Scientist: The target is a HEPN domain-containing protein: MNDDYVKKWIMKAINDINISKHELVQPESEMVTDAICFHCQQSVEKFLKAYLVLKNIDIGKTHNLEFLLELCKKQDLDFGKIDVGNLSFYAVAVRYPDEFYMPSVQEAKECFKIASAVRDFVLRKLELDRDI

The starting minibinder is: MEKLTLTLEQKELLFDVLIEANLARFMALKRKIQAEGSEEGKKEFKEFQEELQASKRALKKLVAKAQ

Computed backbone of the complex, before any changes:
């Protein structure tokens, strides 16, 4: 039961980071860098939620990465190695055009690096819990 | 003295408030660095990041103590 729901979260998380990956190949003058950062944040959120769902932890409706990480750390202290950097700011900022800031290409690449590291970390943790 | 009791939603709200309270300063400093490339702006952003990390640590300790 839980395995199917965990897989749905993982598939959605992979879809988000793949959207960012595909946008990163665009010419820099056309690259939608705030969208890259947003989907990186969404991917990280969903990977952390997938782990918590596997552990039967109530995640509520939270979107906050730092809080999700604290919940994960209660289950496995290795999550203390994860640094989500400034991802939380980009998710909030995209909602407010009056506070417009377009991230640099370098910032978008850093967001993707963070999301990729979280993806690899969480997928490894899910494999270990299922059986090695 | 009673221990602090917070719901899951209240704990999450505290982290959201931390992000939202710092959003305008984050964006202003990023715009300053992007527009000017100034060492002053980079120093200010580093100080902002240090303050933010200290606030995050304090909040994590508070939430960890709450039931």
């Amino acid at each position: 039961m839980n395995d199917d729901y965990v897989k749905k979260w993982i598939m959605k998380a992979i879809n988000d980071i793949n959207i960012s990956k595909h946008e990163l190949v665009q010419p820099e003058s056309e690259m939608v860098t705030d969208a890259i950062c947003f989907h990186c944040q969404q991917s990280v959120e969903k990977f952390l939620k997938a782990y918590l769902v596997l552990k039967n932890i109530d995640i509520g409706k939270t979107h906050n990465l730092e809080f999700l990480l604290e919940l994960c750390k209660k289950q496995d202290l290795d999550f203390g190695k994860i640094d989500v950097g400034n991802l939380s700011f980009y998710a909030v900022a995209v909602r407010y055009p009056d506070e417009f800031y377009m991230p640099s290409v370098q910032e978008a690449k850093e967001c993707f690096k963070i999301a990729s590291a979280v993806r690899d970390f969480v997928l490894r943790k899910l494999e270990l819990d299922r059986d090695i | 003295m009673e221990k602090l009791t917070l719901t899951l939603e209240q704990k999450e709200l505290l982290f959201d408030v931390l992000i939202e309270a710092n959003l305008a300063r984050f964006m202003a400093l990023k715009r300053k660095i992007q527009a000017e490339g100034s060492e002053e702006g980079k120093k200010e952003f580093k100080e902002f990041q240090e303050e933010l990390q200290a606030s995050k640590r304090a909040l994590k300790k508070l939430v960890a103590k709450a039931q």

Where do they meet?

Colleague: The binder's first helix runs from the target's Phe67 and Asn64, across Phe89, to Tyr101 and Glu107. Its second helix meets target Glu66, Glu70, Asn86 and Phe89. All structures and binding effects here are computed predictions, not measurements.

Scientist: What do Lys11Trp, Asp16Asn and Gln49Val do in the first trial?

Colleague: Predicted affinity is lower. Trp11 still touches target Phe67 and Asn16 still hydrogen-bonds to Asn64, but Val49 gives up the bond to target Asn86, which may contribute.

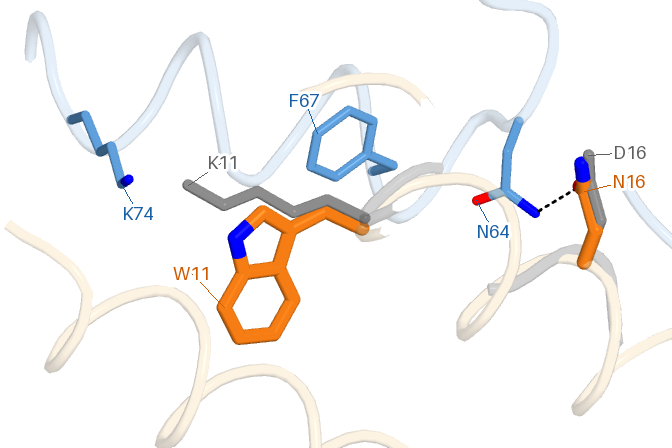
Lys11Trp and Asp16Asn near Asn64, Phe67 and Lys74, with old side chains gray, new ones orange and target residues blue. These views use one predicted model apiece and draw its polar contacts as dashes; the text follows the consensus of the predictions, so the two can differ.

Scientist: And Leu23Trp with Lys30Ser, in the first helix?

Colleague: They are predicted to be neutral. The larger Trp23 adds contact with target Glu99, while Ser30 loses the salt bridge to target Glu107. The effects may cancel.

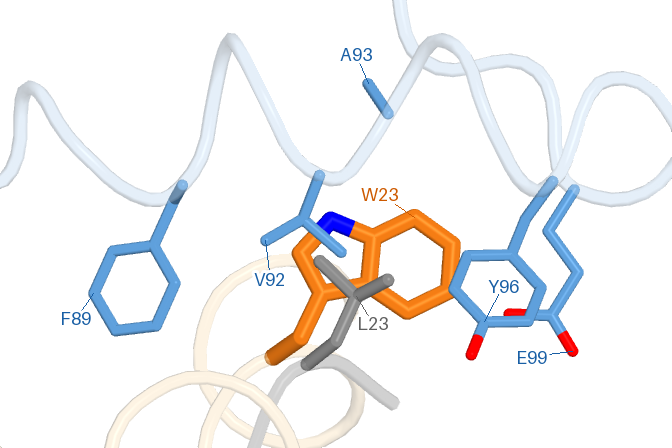
Leu23Trp among target Phe89, Val92, Tyr96 and Glu99.

Scientist: What about Ile19Lys and Asn22Ile?

Colleague: That is a predicted loss. Both still touch target Phe89, but Lys19 leaves Ser88 and brings positive charge near target Arg95, suggesting repulsion.

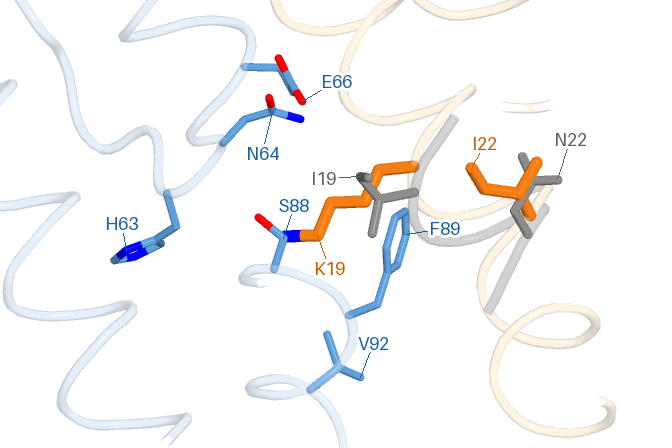
Ile19Lys and Asn22Ile beside target Ser88 and Phe89.

Scientist: How do Ile19Leu, Phe26Met and Leu52Glu fare?

Colleague: Predicted affinity is about unchanged. Met26 loses the ring's contacts with target Asn86 and Tyr90. Perhaps in compensation, Leu19 reaches target Val92 and Glu52 hydrogen-bonds to Asn86.

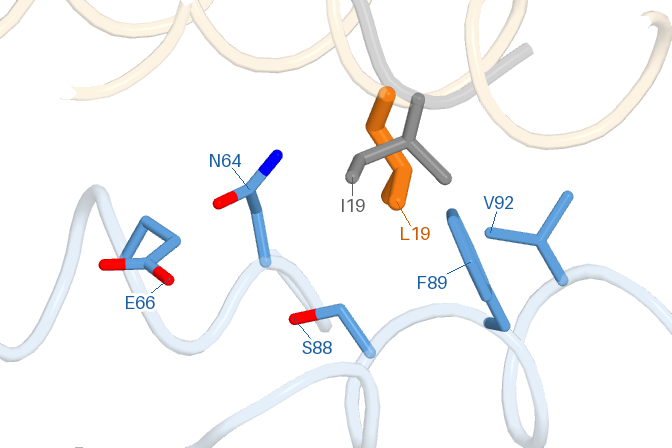
Ile19Leu near target Ser88, Phe89 and Val92.

Scientist: And Asn22Asp with Leu23Met?

Colleague: They are predicted to weaken binding. Met23 loses target Ala93 and Tyr96, and Asp22 sets a charge against target Phe89's nonpolar ring. Either could be costly.

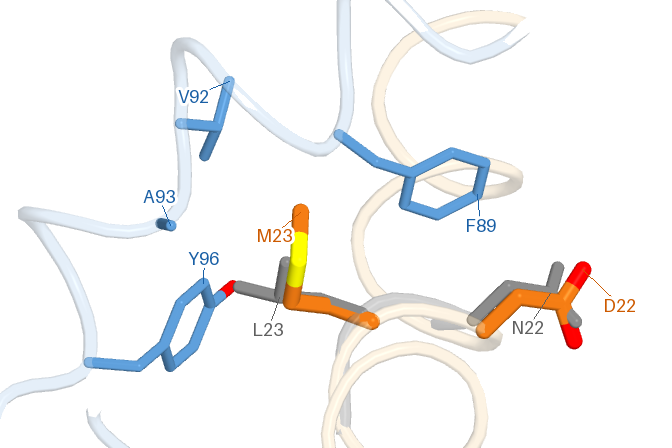
Leu23Met and Asn22Asp near target Phe89, Ala93 and Tyr96.

Scientist: What of Lys11Met, Glu12Tyr and Asp16Leu, early in the first helix?

Colleague: The predicted loss is large, and the binder cannot be placed reliably. Glu12 and Asp16 normally hydrogen-bond to target Thr62 and Asn64, so greasier replacements may suit that polar loop poorly.

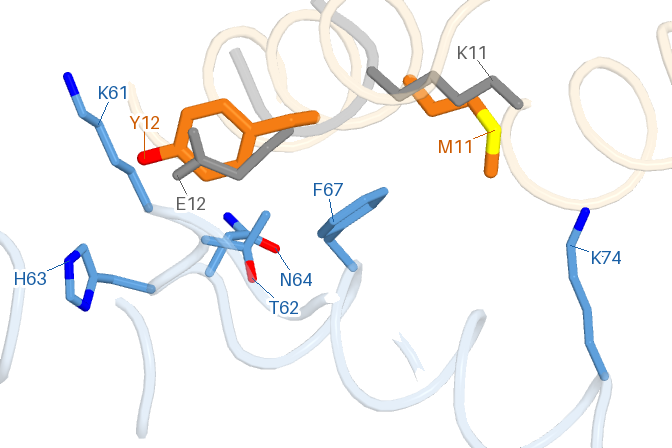
Glu12Tyr and Lys11Met near target Thr62, Asn64 and Phe67.

Scientist: And Ala24Ser with Arg31Asn?

Colleague: The pair is predicted to be neutral, so the start remains the best design so far. Ser24 gains a hydrogen bond to target Glu99, while the shorter Asn31 keeps the backbone bond to target Phe100 but loses the one to Glu99, plausibly an even trade.

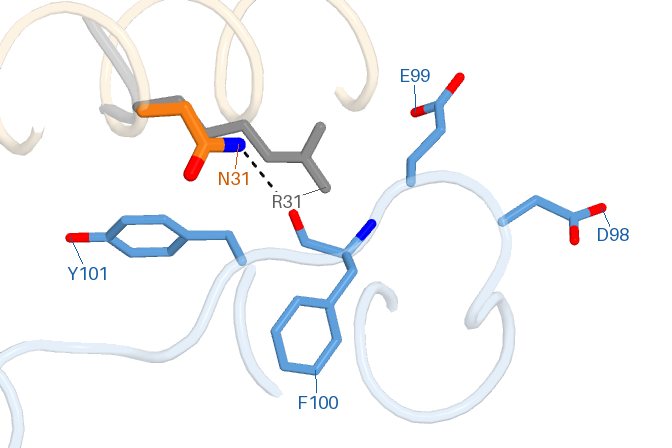
Arg31Asn beside target Glu99, Phe100 and Tyr101.

Scientist: What about Gln34Asn and Leu52Phe, one in each helix?

Colleague: They bring a predicted gain, and both carry forward in the best design so far. Asn34 keeps the bond to target Met102's backbone but leaves Tyr101. Phe52 lies against target Phe89, now joined by binder Phe48. This aromatic cluster may outweigh binder Gln49's lost bond to Asn86, though neither substitution is tested alone.

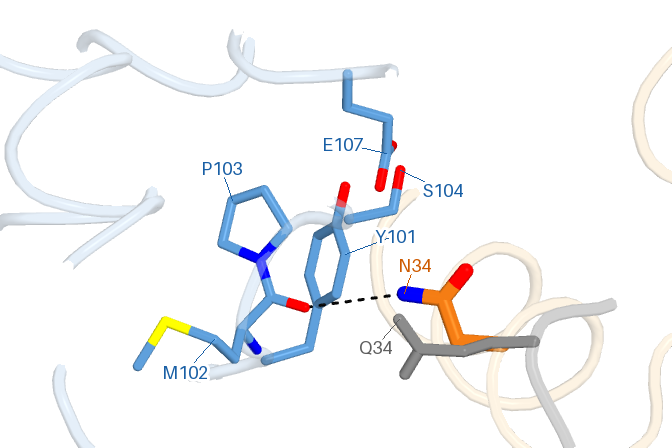
Gln34Asn near target Tyr101 and Met102.

Scientist: On that design, what do Leu8Val, Lys11Met and Glu12Thr do?

Colleague: They are predicted to be deleterious. All three touch target Phe67, and Met11 removes a like charge near target Lys74. However, Thr12 lacks glutamate's hydrogen bond to target Thr62, which may matter more.

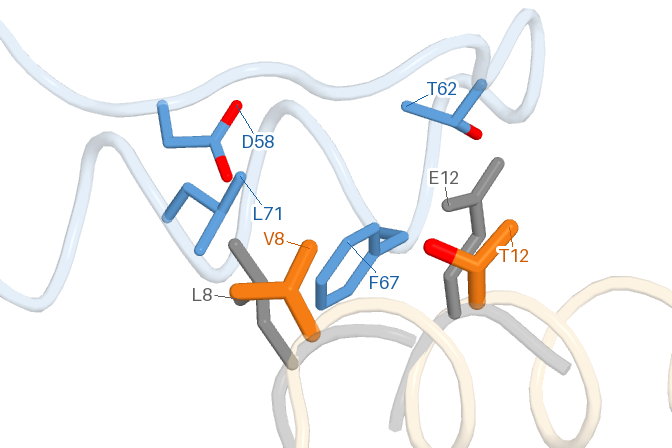
Glu12Thr and Leu8Val near target Thr62 and Phe67.

Scientist: And Lys30Arg with Gln49Asn?

Colleague: This variant is less likely to bind, by the model. Arg30 preserves the salt bridge to target Glu107, and Asn49, like glutamine, only grazes target Asn86. Binder Leu23 loses target Tyr96, but the contacts offer no clear explanation.

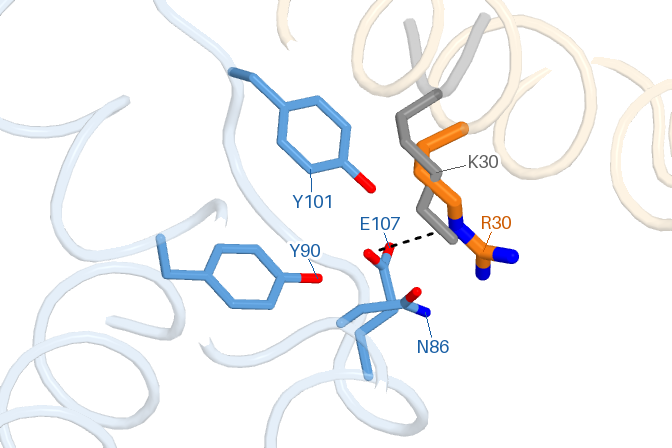
Lys30Arg beside target Tyr101 and Glu107.

Scientist: How about Met27Ala, Lys56Arg and Lys60Met?

Colleague: Predicted affinity is lower. Small Ala27 trades target Ala93, Glu99 and Tyr101 for Phe100. In the second helix, Arg56 keeps its salt bridge to target Glu66, while Met60 loses its own. Thinner packing may contribute.

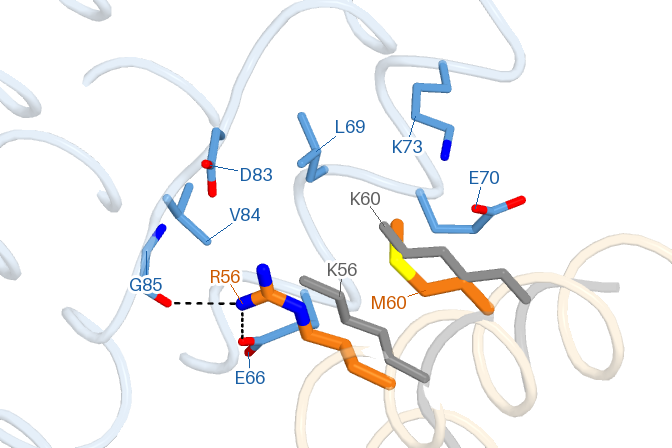
Lys56Arg and Lys60Met near target Glu66, Glu70 and Lys73.

Scientist: What happens with Phe26Leu and Lys30Glu?

Colleague: They are predicted to weaken binding greatly, leaving no trustworthy arrangement of the complex. Leu26 removes the ring that meets target Phe89 and Tyr90, and Glu30 would probably repel target Glu107.

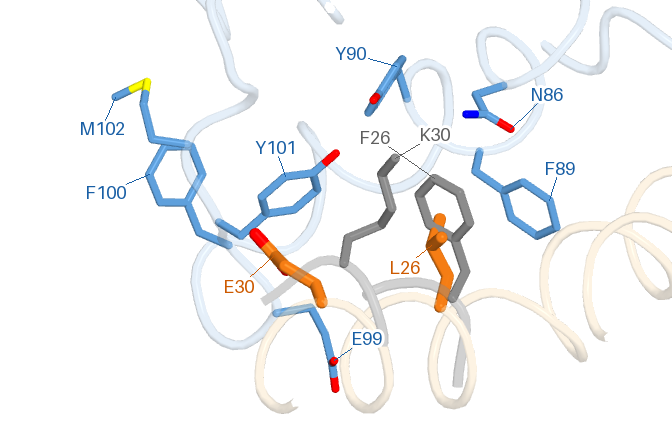
Lys30Glu and Phe26Leu, laid onto the earlier design's pose, near target Phe89, Tyr90 and Tyr101.

Scientist: And Phe26Ile, Lys30Val and Lys56Arg?

Colleague: Again the predicted loss is large, and the binder's placement is uncertain. The same ring and salt bridge are removed, and two beta-branched residues might also destabilize the first helix.

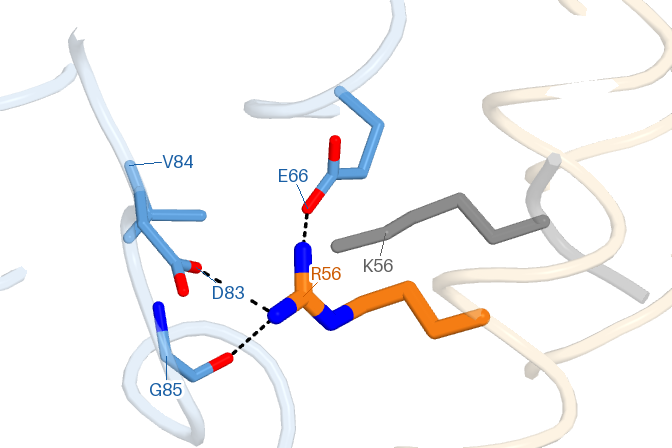
Lys56Arg near target Glu66 and Gly85.

Scientist: What do Phe26Thr, Met27Tyr and Gln49Asn give?

Colleague: Predicted affinity is far lower. Tyr27 adds a hydrogen bond to target Phe89's backbone, and Asn49 hardly reaches the target. Thr26 keeps Phe89 but loses target Asn86 and Tyr90, so the missing ring is again a suspect.

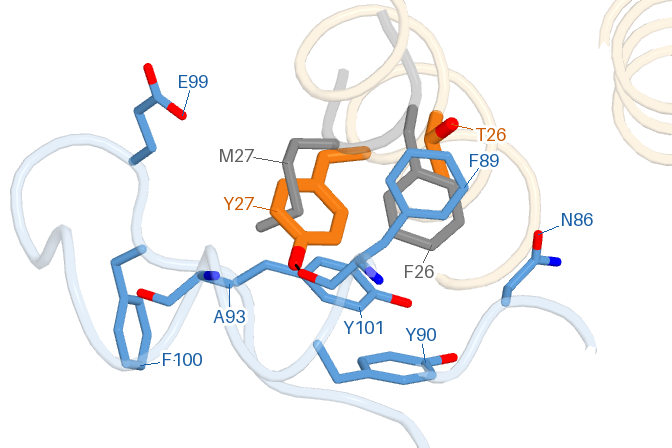
Met27Tyr and Phe26Thr among target Phe89, Tyr90 and Tyr101.

Scientist: And Phe52His with Lys60Phe, in the second helix?

Colleague: They are predicted to be strongly deleterious. His52 still touches target Phe89 but, being more polar, may be a poorer partner. Phe60 replaces a salt bridge with a nonpolar ring against the target's acidic Glu66 and Glu70.

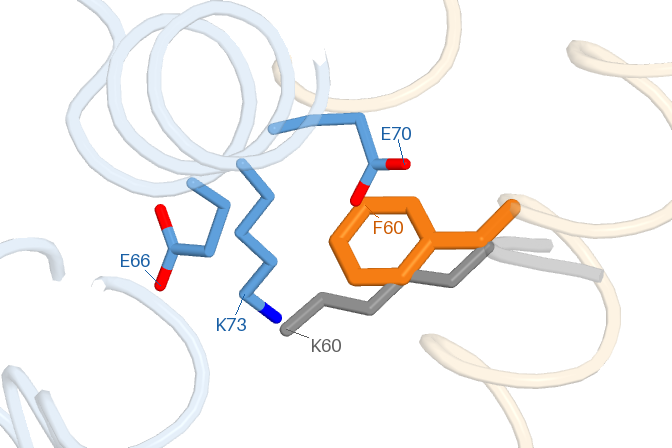
Lys60Phe beside target Glu66, Glu70 and Lys73.

Scientist: What about Lys30Arg, Gln49Asn and Lys60Ala?

Colleague: They are predicted to strengthen binding, and all three are kept. Arg30 holds the salt bridge to target Glu107, Asn49 now hydrogen-bonds to target Asn86, and Ala60 touches target Glu70 without bridging to Glu66. Since the first two substitutions gave a predicted loss as a pair, Lys60Ala makes the difference in this background. A small side chain may let the helix settle better.

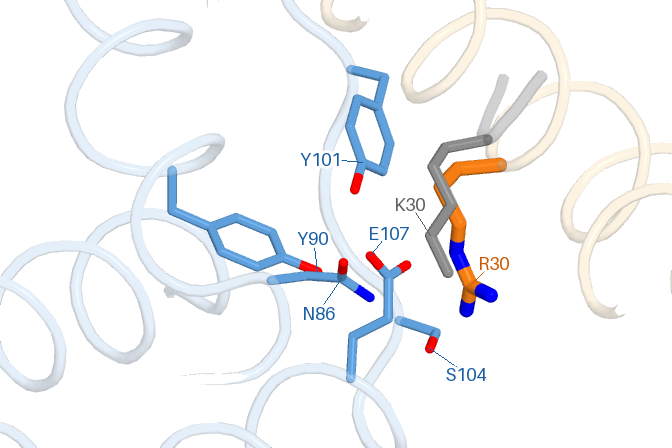
Lys30Arg near target Tyr90, Tyr101 and Glu107.

Scientist: Which design is best overall?

Colleague: That one, with predicted affinity far above the start and a confidently modelled interface. It carries Lys30Arg, Gln34Asn, Gln49Asn, Leu52Phe and Lys60Ala: MEKLTLTLEQKELLFDVLIEANLARFMALRRKINAEGSEEGKKEFKEFNEEFQASKRALAKLVAKAQ

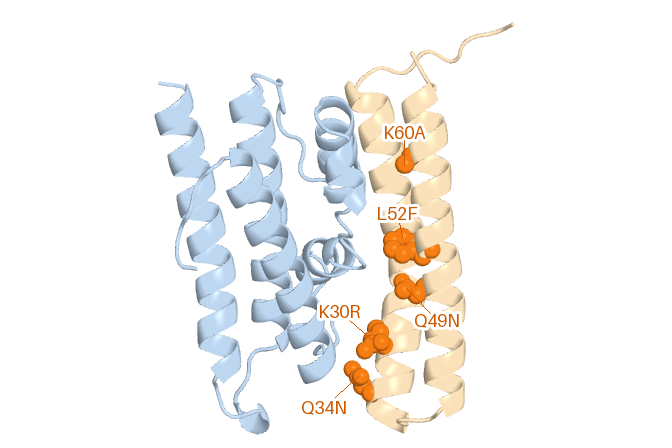
The final complex, target pale blue and binder pale orange, with side chains that differ from the start as orange spheres.

Scientist: So what does this target want from a binder?

Colleague: The predictions favor nonpolar side chains around target Phe89: binder Ile19, Leu23, Phe26 and Phe52. Leu8 and Phe15 similarly cover target Phe67. They also favor hydrogen-bonding Glu12 and Asp16 at the target's Asn64 loop, Asn49 facing target Asn86, and positive residues at 30 and 56 opposite target Glu107 and Glu66. Position 60 does best with alanine, at least alongside Arg30 and Asn49.

They disfavor positive charge at binder position 19, negative charge at 30, bulky nonpolar residues at 60 and losing the ring at 26, although methionine is tolerated there in one combination. Because the substitutions come in groups, most of these preferences remain inferences.